# Changes to a minibinder against Protein NO VEIN C-terminal domain-containing protein

The target is Protein NO VEIN C-terminal domain-containing protein, from Pseudomonadota.

Target sequence: MFDHECAFLIANDRADLARKIEWTSQEHGDGAGYDIRSYAPDGRERLIEVKATRGGPTTDFFLTRTEREVSLERPDAWRLYRLHDLPKTPGLFQLKPPLEVAVNLSAETWRARF

Starting binder sequence: DNESFFANDEYTPEEIEEIVVAFLVAAVKLAGASREGGRALLQEVLREVRRRAKGPMSPEELQELVREIAELIEEYVRENQ

Predicted complex (target, then binder):
Amino acid sequence: MFDHECAFLIANDRADLARKIEWTSQEHGDGAGYDIRSYAPDGRERLIEVKATRGGPTTDFFLTRTEREVSLERPDAWRLYRLHDLPKTPGLFQLKPPLEVAVNLSAETWRARF
Amino acid sequence: DNESFFANDEYTPEEIEEIVVAFLVAAVKLAGASREGGRALLQEVLREVRRRAKGPMSPEELQELVREIAELIEEYVRENQ
């Protein structure tokens, strides 16, 4: 009796944090294509990639392959949060896929394989 | 044109939490600190935000909270590297 009440309270504390907002780096190990998993009021997942800069709002940012892939595979869930002018006068806006509506994407890296 | 996520007249506690966590992640990335250190700080930051943000906030209140949290996180990260 005591053990199951304690387990219930502990699970609810951790479940509340996990249900709302999670920084996901440890859960995926090799990069998930986003930083934060949260949930919209209707229970749908939000998969948020944070791109931070000390520069202004139009400063370039880079995407990894995995970030680009998740944005294409989960466009209704994936969001890019652009945080700029950090830390003193911070601004924040979001971009939704397809990113090409708002930015010009250029491929910058090639993988060479034999 | 970029879409402002925070054009609302007020923000719910859930929105405030998401925004503050985004600034935590940004500060840790800019400081070059470990994600493990940032995740440990996440629980402390969320606890404090939940204590302060029991109801809706105006955009001005949210921006002030975010600035305070971001600066504190950057100071913490610098001091613990």

All structures and binding effects described here are model predictions, and experiments might show something different.

## N2H/A22V

The N2H/A22V mutant ranks about level with the starting binder, which remains the working design. In binder helix 1, A22 only grazes target I36, V50, Y81 and L83, whereas the larger valine rests against I36, Y81 and L83. H2, in the binder's N-terminal loop, reaches target F93. However, the binder repositions and its F23 leaves target L92, which may cancel these gains.

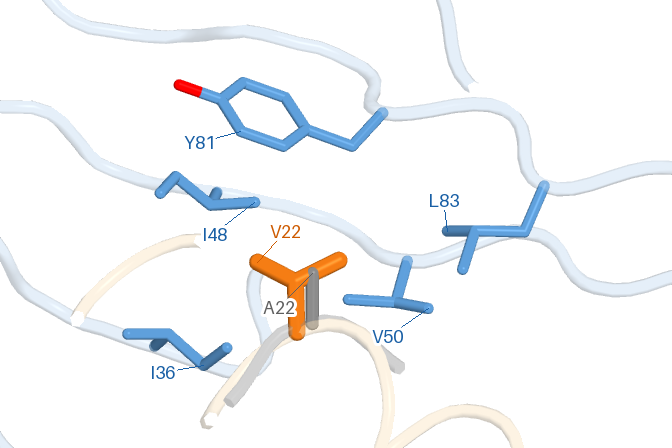
A22V is shown with the old side chain in gray, the new one in orange, and target I36, I48, V50, Y81 and L83 in blue. Each close-up shows one of several predicted models, with close polar atoms joined by dashes; the discussion ignores those that don't recur across predictions.

## E18L/E74R

Predicted binding is essentially unchanged by E18L/E74R, and the pair is not kept. E18, in binder helix 1, hydrogen-bonds to target S38 and Y81 and forms a salt bridge with R46. Leucine cannot make these bonds, but it keeps target I48 and adds I21, so nonpolar contact may compensate. In binder helix 3, R74 gives up the glutamate's contact with target P87.

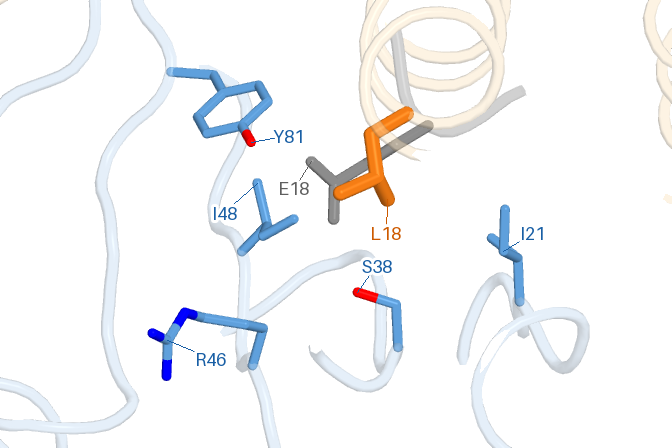
E18L is shown among target I21, S38, R46, I48 and Y81.

## E3L/F5L/L30E

E3L/F5L/L30E is predicted to diminish binding and is set aside. L30, in binder helix 1, lies against target A52, T53, R54 and L86, and glutamate trades all of this for a salt bridge with R54, probably a poor exchange. The new loop leucines meet target L92, F93 and Q94, but the backbone hydrogen bond to Q94 disappears. The binder also moves, drawing its R35 and R39 off the ring of target W23.

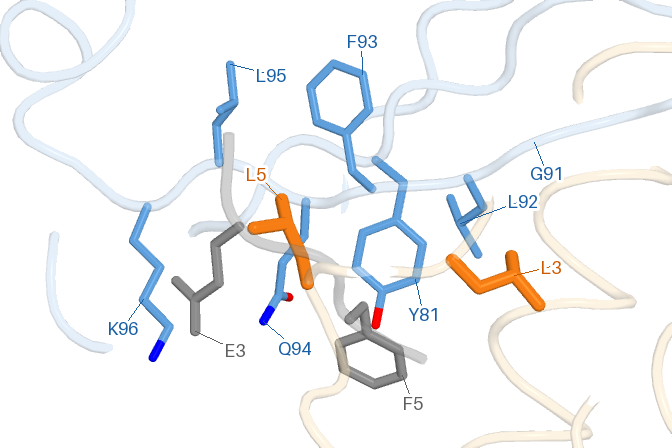
F5L and E3L are shown with target residues including L92, F93 and Q94.

## F5N/R39E/L42K

With F5N/R39E/L42K the ranking holds about steady, and the working design stays as it is. In binder helix 2, E39 loses the arginine's contacts with the ring and backbone of target W23. K42 leans on that tryptophan more than leucine does, perhaps offsetting the loss. Binder position 5 is marginal to the interface with either side chain.

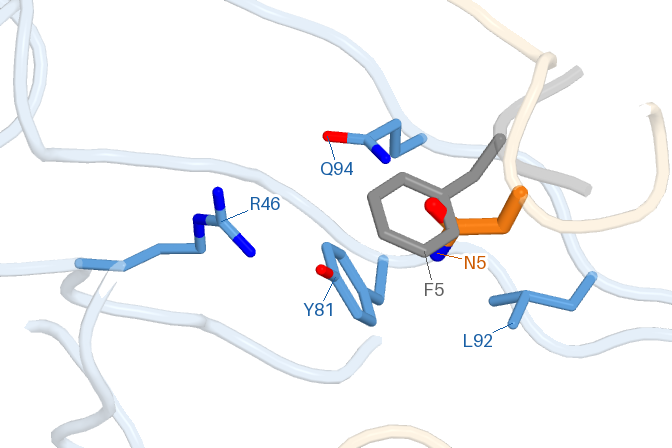
F5N appears with target R46, Y81, L92 and Q94.

## F5S/V21W/A26V

The F5S/V21W/A26V mutant ranks far lower than the working design and is dropped. Its complex cannot be modelled reliably, so only the old contacts offer clues. In binder helix 1, V21 sits against target I21 and I36, and A26 against target L83, while loop residue F5 is peripheral. Crowding by the larger helix side chains is plausible, though no change is isolated.

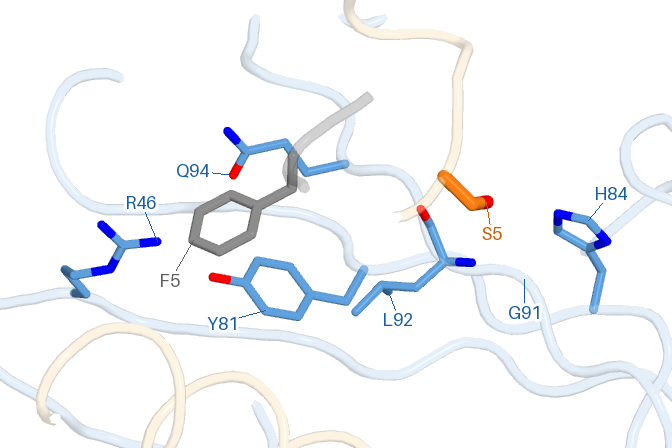
F5S is overlaid on the working design's pose, with target residues including Y81, L92 and Q94.

## A22I/G38T

A22I/G38T makes little difference to predicted binding and is not adopted. Like valine, isoleucine at binder position 22 reaches target I36, Y81 and L83. Its neighbours appear to pay for this, as E18 loses target I48 and its hydrogen bond to Y81, and I19 loses target L92. T38, in binder helix 2, makes no lasting contact.

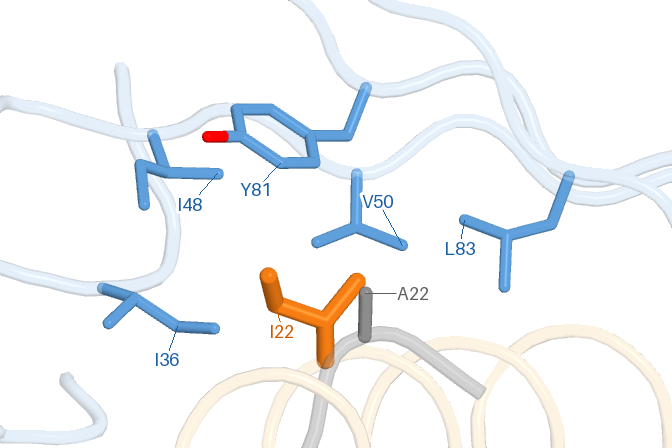
A22I is shown beside target I36, I48, V50, Y81 and L83.

## F6E/L30V

F6E/L30V is predicted to boost binding and becomes the working design. In binder helix 1, V30 retains the leucine's contacts with target A52, T53, R54 and L86 and adds a backbone hydrogen bond to R54. The shorter nonpolar side chain may let the backbone approach this part of the target more closely. Binder loop position 6 stays off the interface before and after, but a contribution from F6E cannot be excluded.

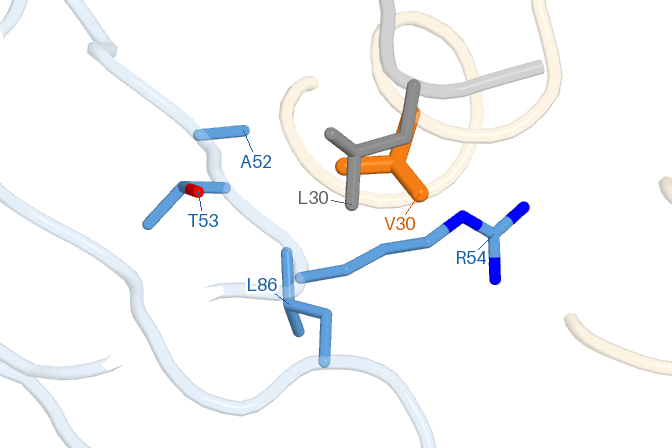
L30V appears with target A52, T53, R54 and L86.

## I19E/A22G

Against the new working design, I19E/A22G ranks far lower and is discarded. No dependable bound structure emerges. Before the changes, binder I19 touches target L92 and binder A22 touches target Y81. Glutamate would put a charge against a nonpolar side chain, while glycine removes a methyl group and tends to destabilize helices, so either could be responsible.

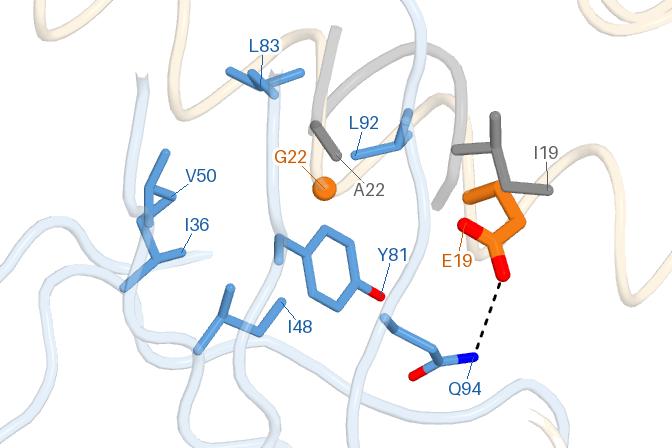
A22G and I19E are shown with target residues including Y81, L83 and L92.

## E17L/K29R/R35K

E17L/K29R/R35K is predicted to diminish binding sharply and is not kept. K29, in binder helix 1, pairs with both target D35 and E49; arginine keeps D35 and a hydrogen bond to the V50 backbone but loses E49. At binder loop position 35, lysine exchanges target W23 and T24 for Q26. The binder settles differently, and its R39 also releases W23. New contacts from binder L17 to target A18 and I21 apparently cannot make up for these losses.

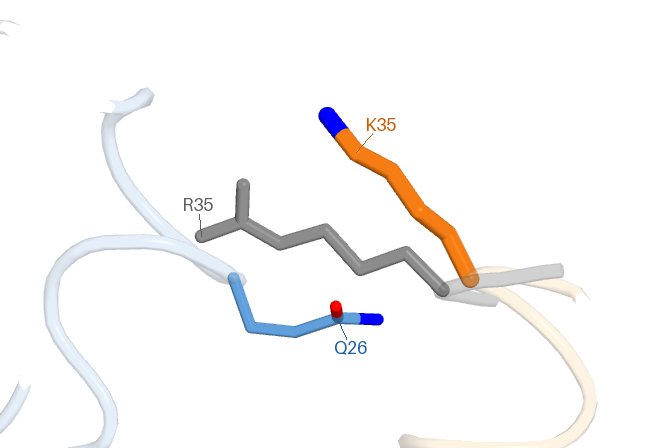
R35K is shown near target Q26, with the earlier binder superimposed on the mutant's pose.

## V25M/G38Y

The V25M/G38Y mutant ranks much lower, leaving the working design in place. V25, in binder helix 1, nestles among target W23, D35, I36 and V50, and the longer methionine loses V50. Y38 brings a ring from binder helix 2 against W23. The added bulk may be what displaces the binder, separating its A26 from target L83 and breaking its K29 salt bridge with target E49.

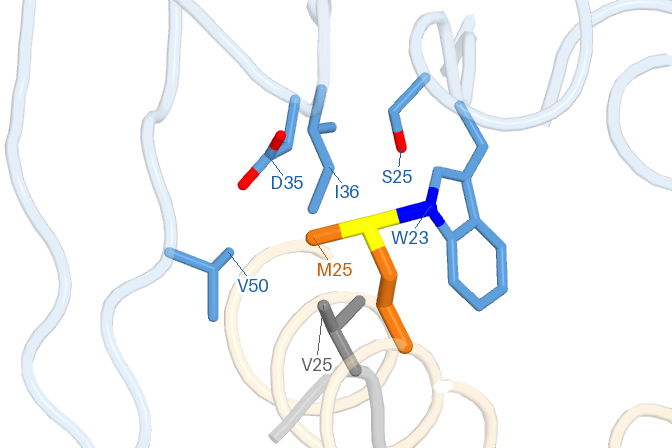
V25M is shown among target W23, S25, D35, I36 and V50.

## F23L/R35K/Q43E

F23L/R35K/Q43E ranks lower and is not carried forward. The ring of F23, in binder helix 1, spans target L83, L86 and P90, whereas leucine reaches only L83. Binder K35 lacks the arginine's hydrogen bonds to target T24 and merely brushes W23 and Q26. Either loss could explain the outcome, despite new contacts from binder F5 to target F93 and L95. Binder position 43 stays outside the interface.

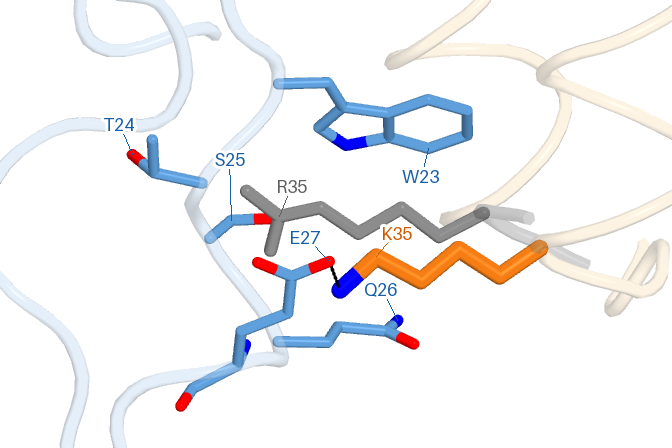
R35K appears beside target W23, T24, S25, Q26 and E27.

## E18F/Q43N

E18F/Q43N is predicted to diminish binding greatly, so the working design stands. The mutant cannot be placed on the target with any certainty. Binder Q43 has no persistent target partner, which makes E18F the likelier cause. Phenylalanine cannot bond to target S38, R46 and Y81 as glutamate does, but neither can the leucine tolerated earlier, so the ring's size or shape may be the problem.

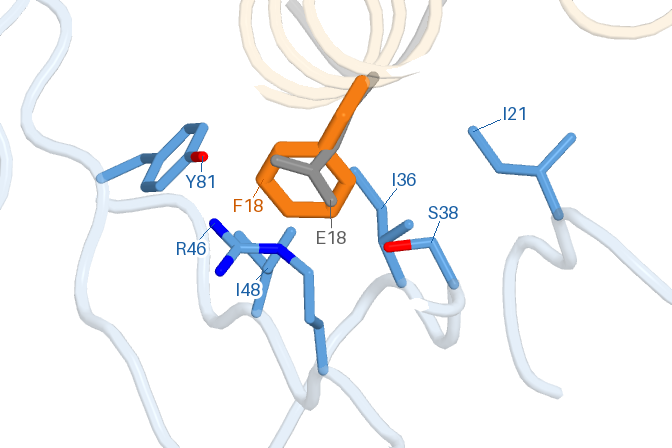
E18F is overlaid on the working design's pose, with target residues including S38, R46, I48 and Y81.

## A22W/K29Y/Q43L

The A22W/K29Y/Q43L mutant ranks far lower and is set aside. With no trustworthy model of its complex, any explanation is tentative. Tryptophan may overfill the space between binder position 22 and target Y81, which accepts valine or isoleucine. Tyrosine at binder position 29 also removes the positive charge that pairs with target D35 and E49.

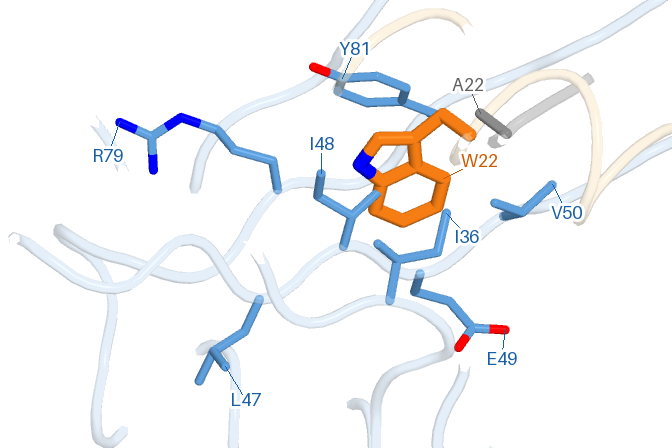
A22W is superimposed on the working design's pose, with target residues including I36, I48, V50 and Y81.

## A22L/V30I

A22L/V30I is predicted to diminish binding and is not retained. Binder L22 adds target L83 to its Y81 contact, and binder I30 keeps the valine's neighbours but loses the backbone hydrogen bond to target R54. The binder moves, and its E18 parts from target S38 and R46. The larger side chains may hold helix 1 in a position less suited to these polar bonds.

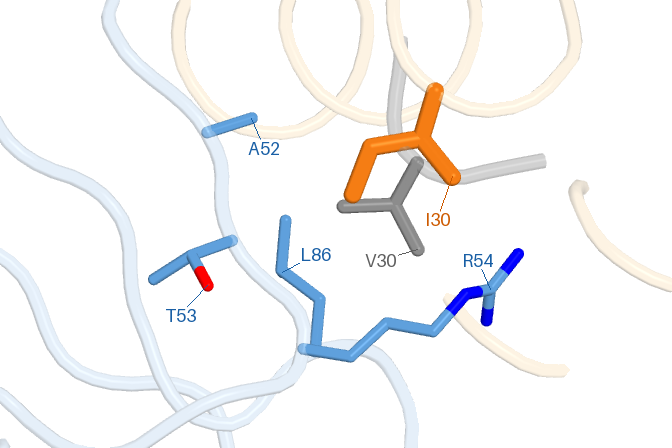
V30I is shown with target A52, T53, R54 and L86.

## I19V/V21M

I19V/V21M ranks far lower, and neither change is kept. Both positions in binder helix 1 retain their partners: V19 meets target L92, and M21 meets target I21 and I36. Elsewhere, binder L24 and R35 lose target W23 as binder L42 gains it, and binder V30 loses target L86. This suggests a disturbed fit, but the contacts do not fully explain so large a drop.

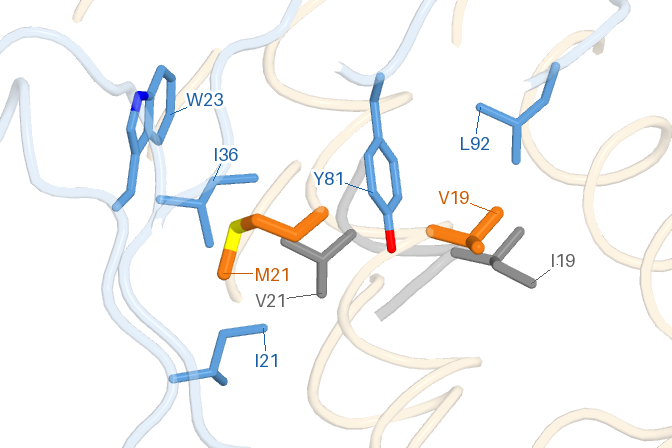
V21M and I19V appear with target I21, W23, I36, Y81 and L92.

## E18Y/E74A

E18Y/E74A is predicted to diminish binding substantially and is dropped. Binder Y18 lies against target I21, S38, I48 and Y81 and hydrogen-bonds to S38 and the Y39 backbone, but gives up the R46 salt bridge. Binder A74 loses only a glancing contact with target P87. The contacts alone do not account for the outcome, although, together with E18F, it suggests that aromatic rings suit position 18 poorly.

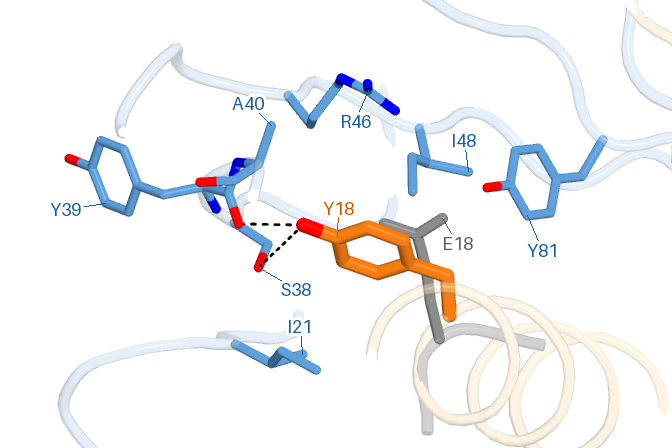
E18Y is shown with target residues including S38, Y39, R46, I48 and Y81.

## E14Q/A27Y/R50A

The E14Q/A27Y/R50A mutant ranks higher and becomes the working design. Two previously unengaged positions in binder helix 1 join the interface. Q14, whose amide can donate hydrogen bonds as a carboxylate cannot, bonds to target S38 and the Y39 backbone. Y27 lies against target L86 and P87 and hydrogen-bonds to the P87 backbone. In binder helix 2, R50A removes only a faint contact with target I21.

Meanwhile, binder R35 trades its bond to the target T24 backbone for bonds to S25 and Q26, and binder R39 leaves target W23. The new helix 1 contacts plausibly drive the gain, but the three changes are not tested separately.

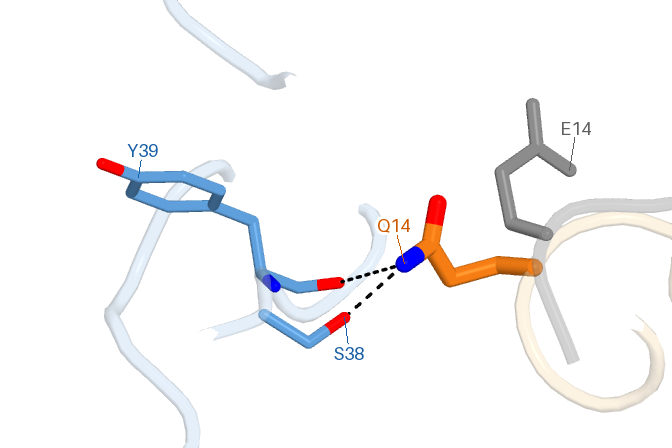
E14Q appears beside target S38 and Y39.

## E3L/Q43R/K54R

E3L/Q43R/K54R ranks lower and is not adopted. None of these binder positions engages the target firmly before or after, although L3 skims target F93. Contacts lapse elsewhere, between binder N2 and target L95, binder E17 and target I21, and the binder R35 side chain and target Q26. The effect seems indirect, and its cause is unclear.

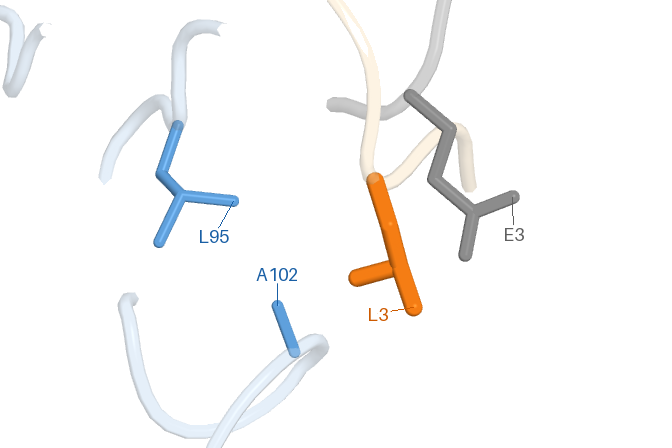
E3L is shown with target L95 and A102.

## The final design and what the predictions favor

The best design carries F6E/E14Q/A27Y/L30V/R50A. It ranks far higher than the starting binder, and its interface is predicted with confidence.

Final binder sequence: DNESFEANDEYTPQEIEEIVVAFLVAYVKVAGASREGGRALLQEVLREVARRAKGPMSPEELQELVREIAELIEEYVRENQ

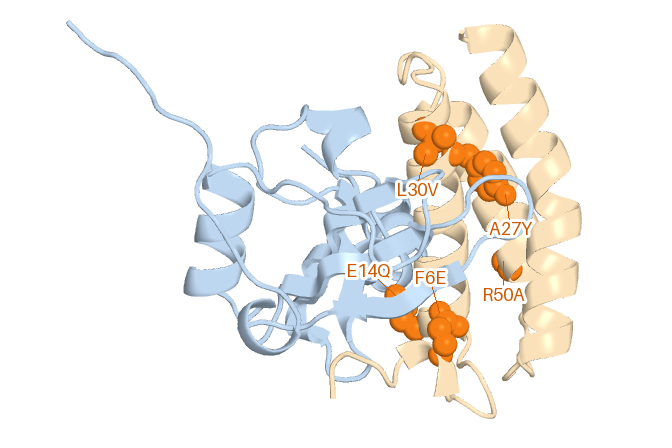
The final complex is shown with the target in pale blue, the binder in pale orange, and side chains that differ from the start as orange spheres.

The predictions favor an interface carried by binder helix 1, though preferences at single positions are inferred from combined changes. Compact nonpolar side chains suit its contact face: V21 against target I21 and I36, V25 among target W23, I36 and V50, and V30 beside target A52 to R54. Binder position 22 accepts alanine, valine or isoleucine. Larger side chains cover the adjoining nonpolar surface, with I19 on target L92, F23 on target L83 and P90, and Y27 on target L86 and P87.

Around this core, the predictions favor matched polar groups on the binder: an amide at 14 for target S38 and Y39, lysine at 29 for target D35 and E49, and arginine at 35 for target W23, S25, Q26 and D30. Glutamate at binder position 18 complements target S38, R46 and Y81, although leucine is tolerated.

They disfavor mutants with aromatic rings at binder position 18, bulkier residues at 21 or 25, glycine, leucine or tryptophan at 22, a negative charge at 19 or 30, or replacements for K29 and R35. Adding contacts from unused helix positions appears more promising than enlarging side chains that already fit the target.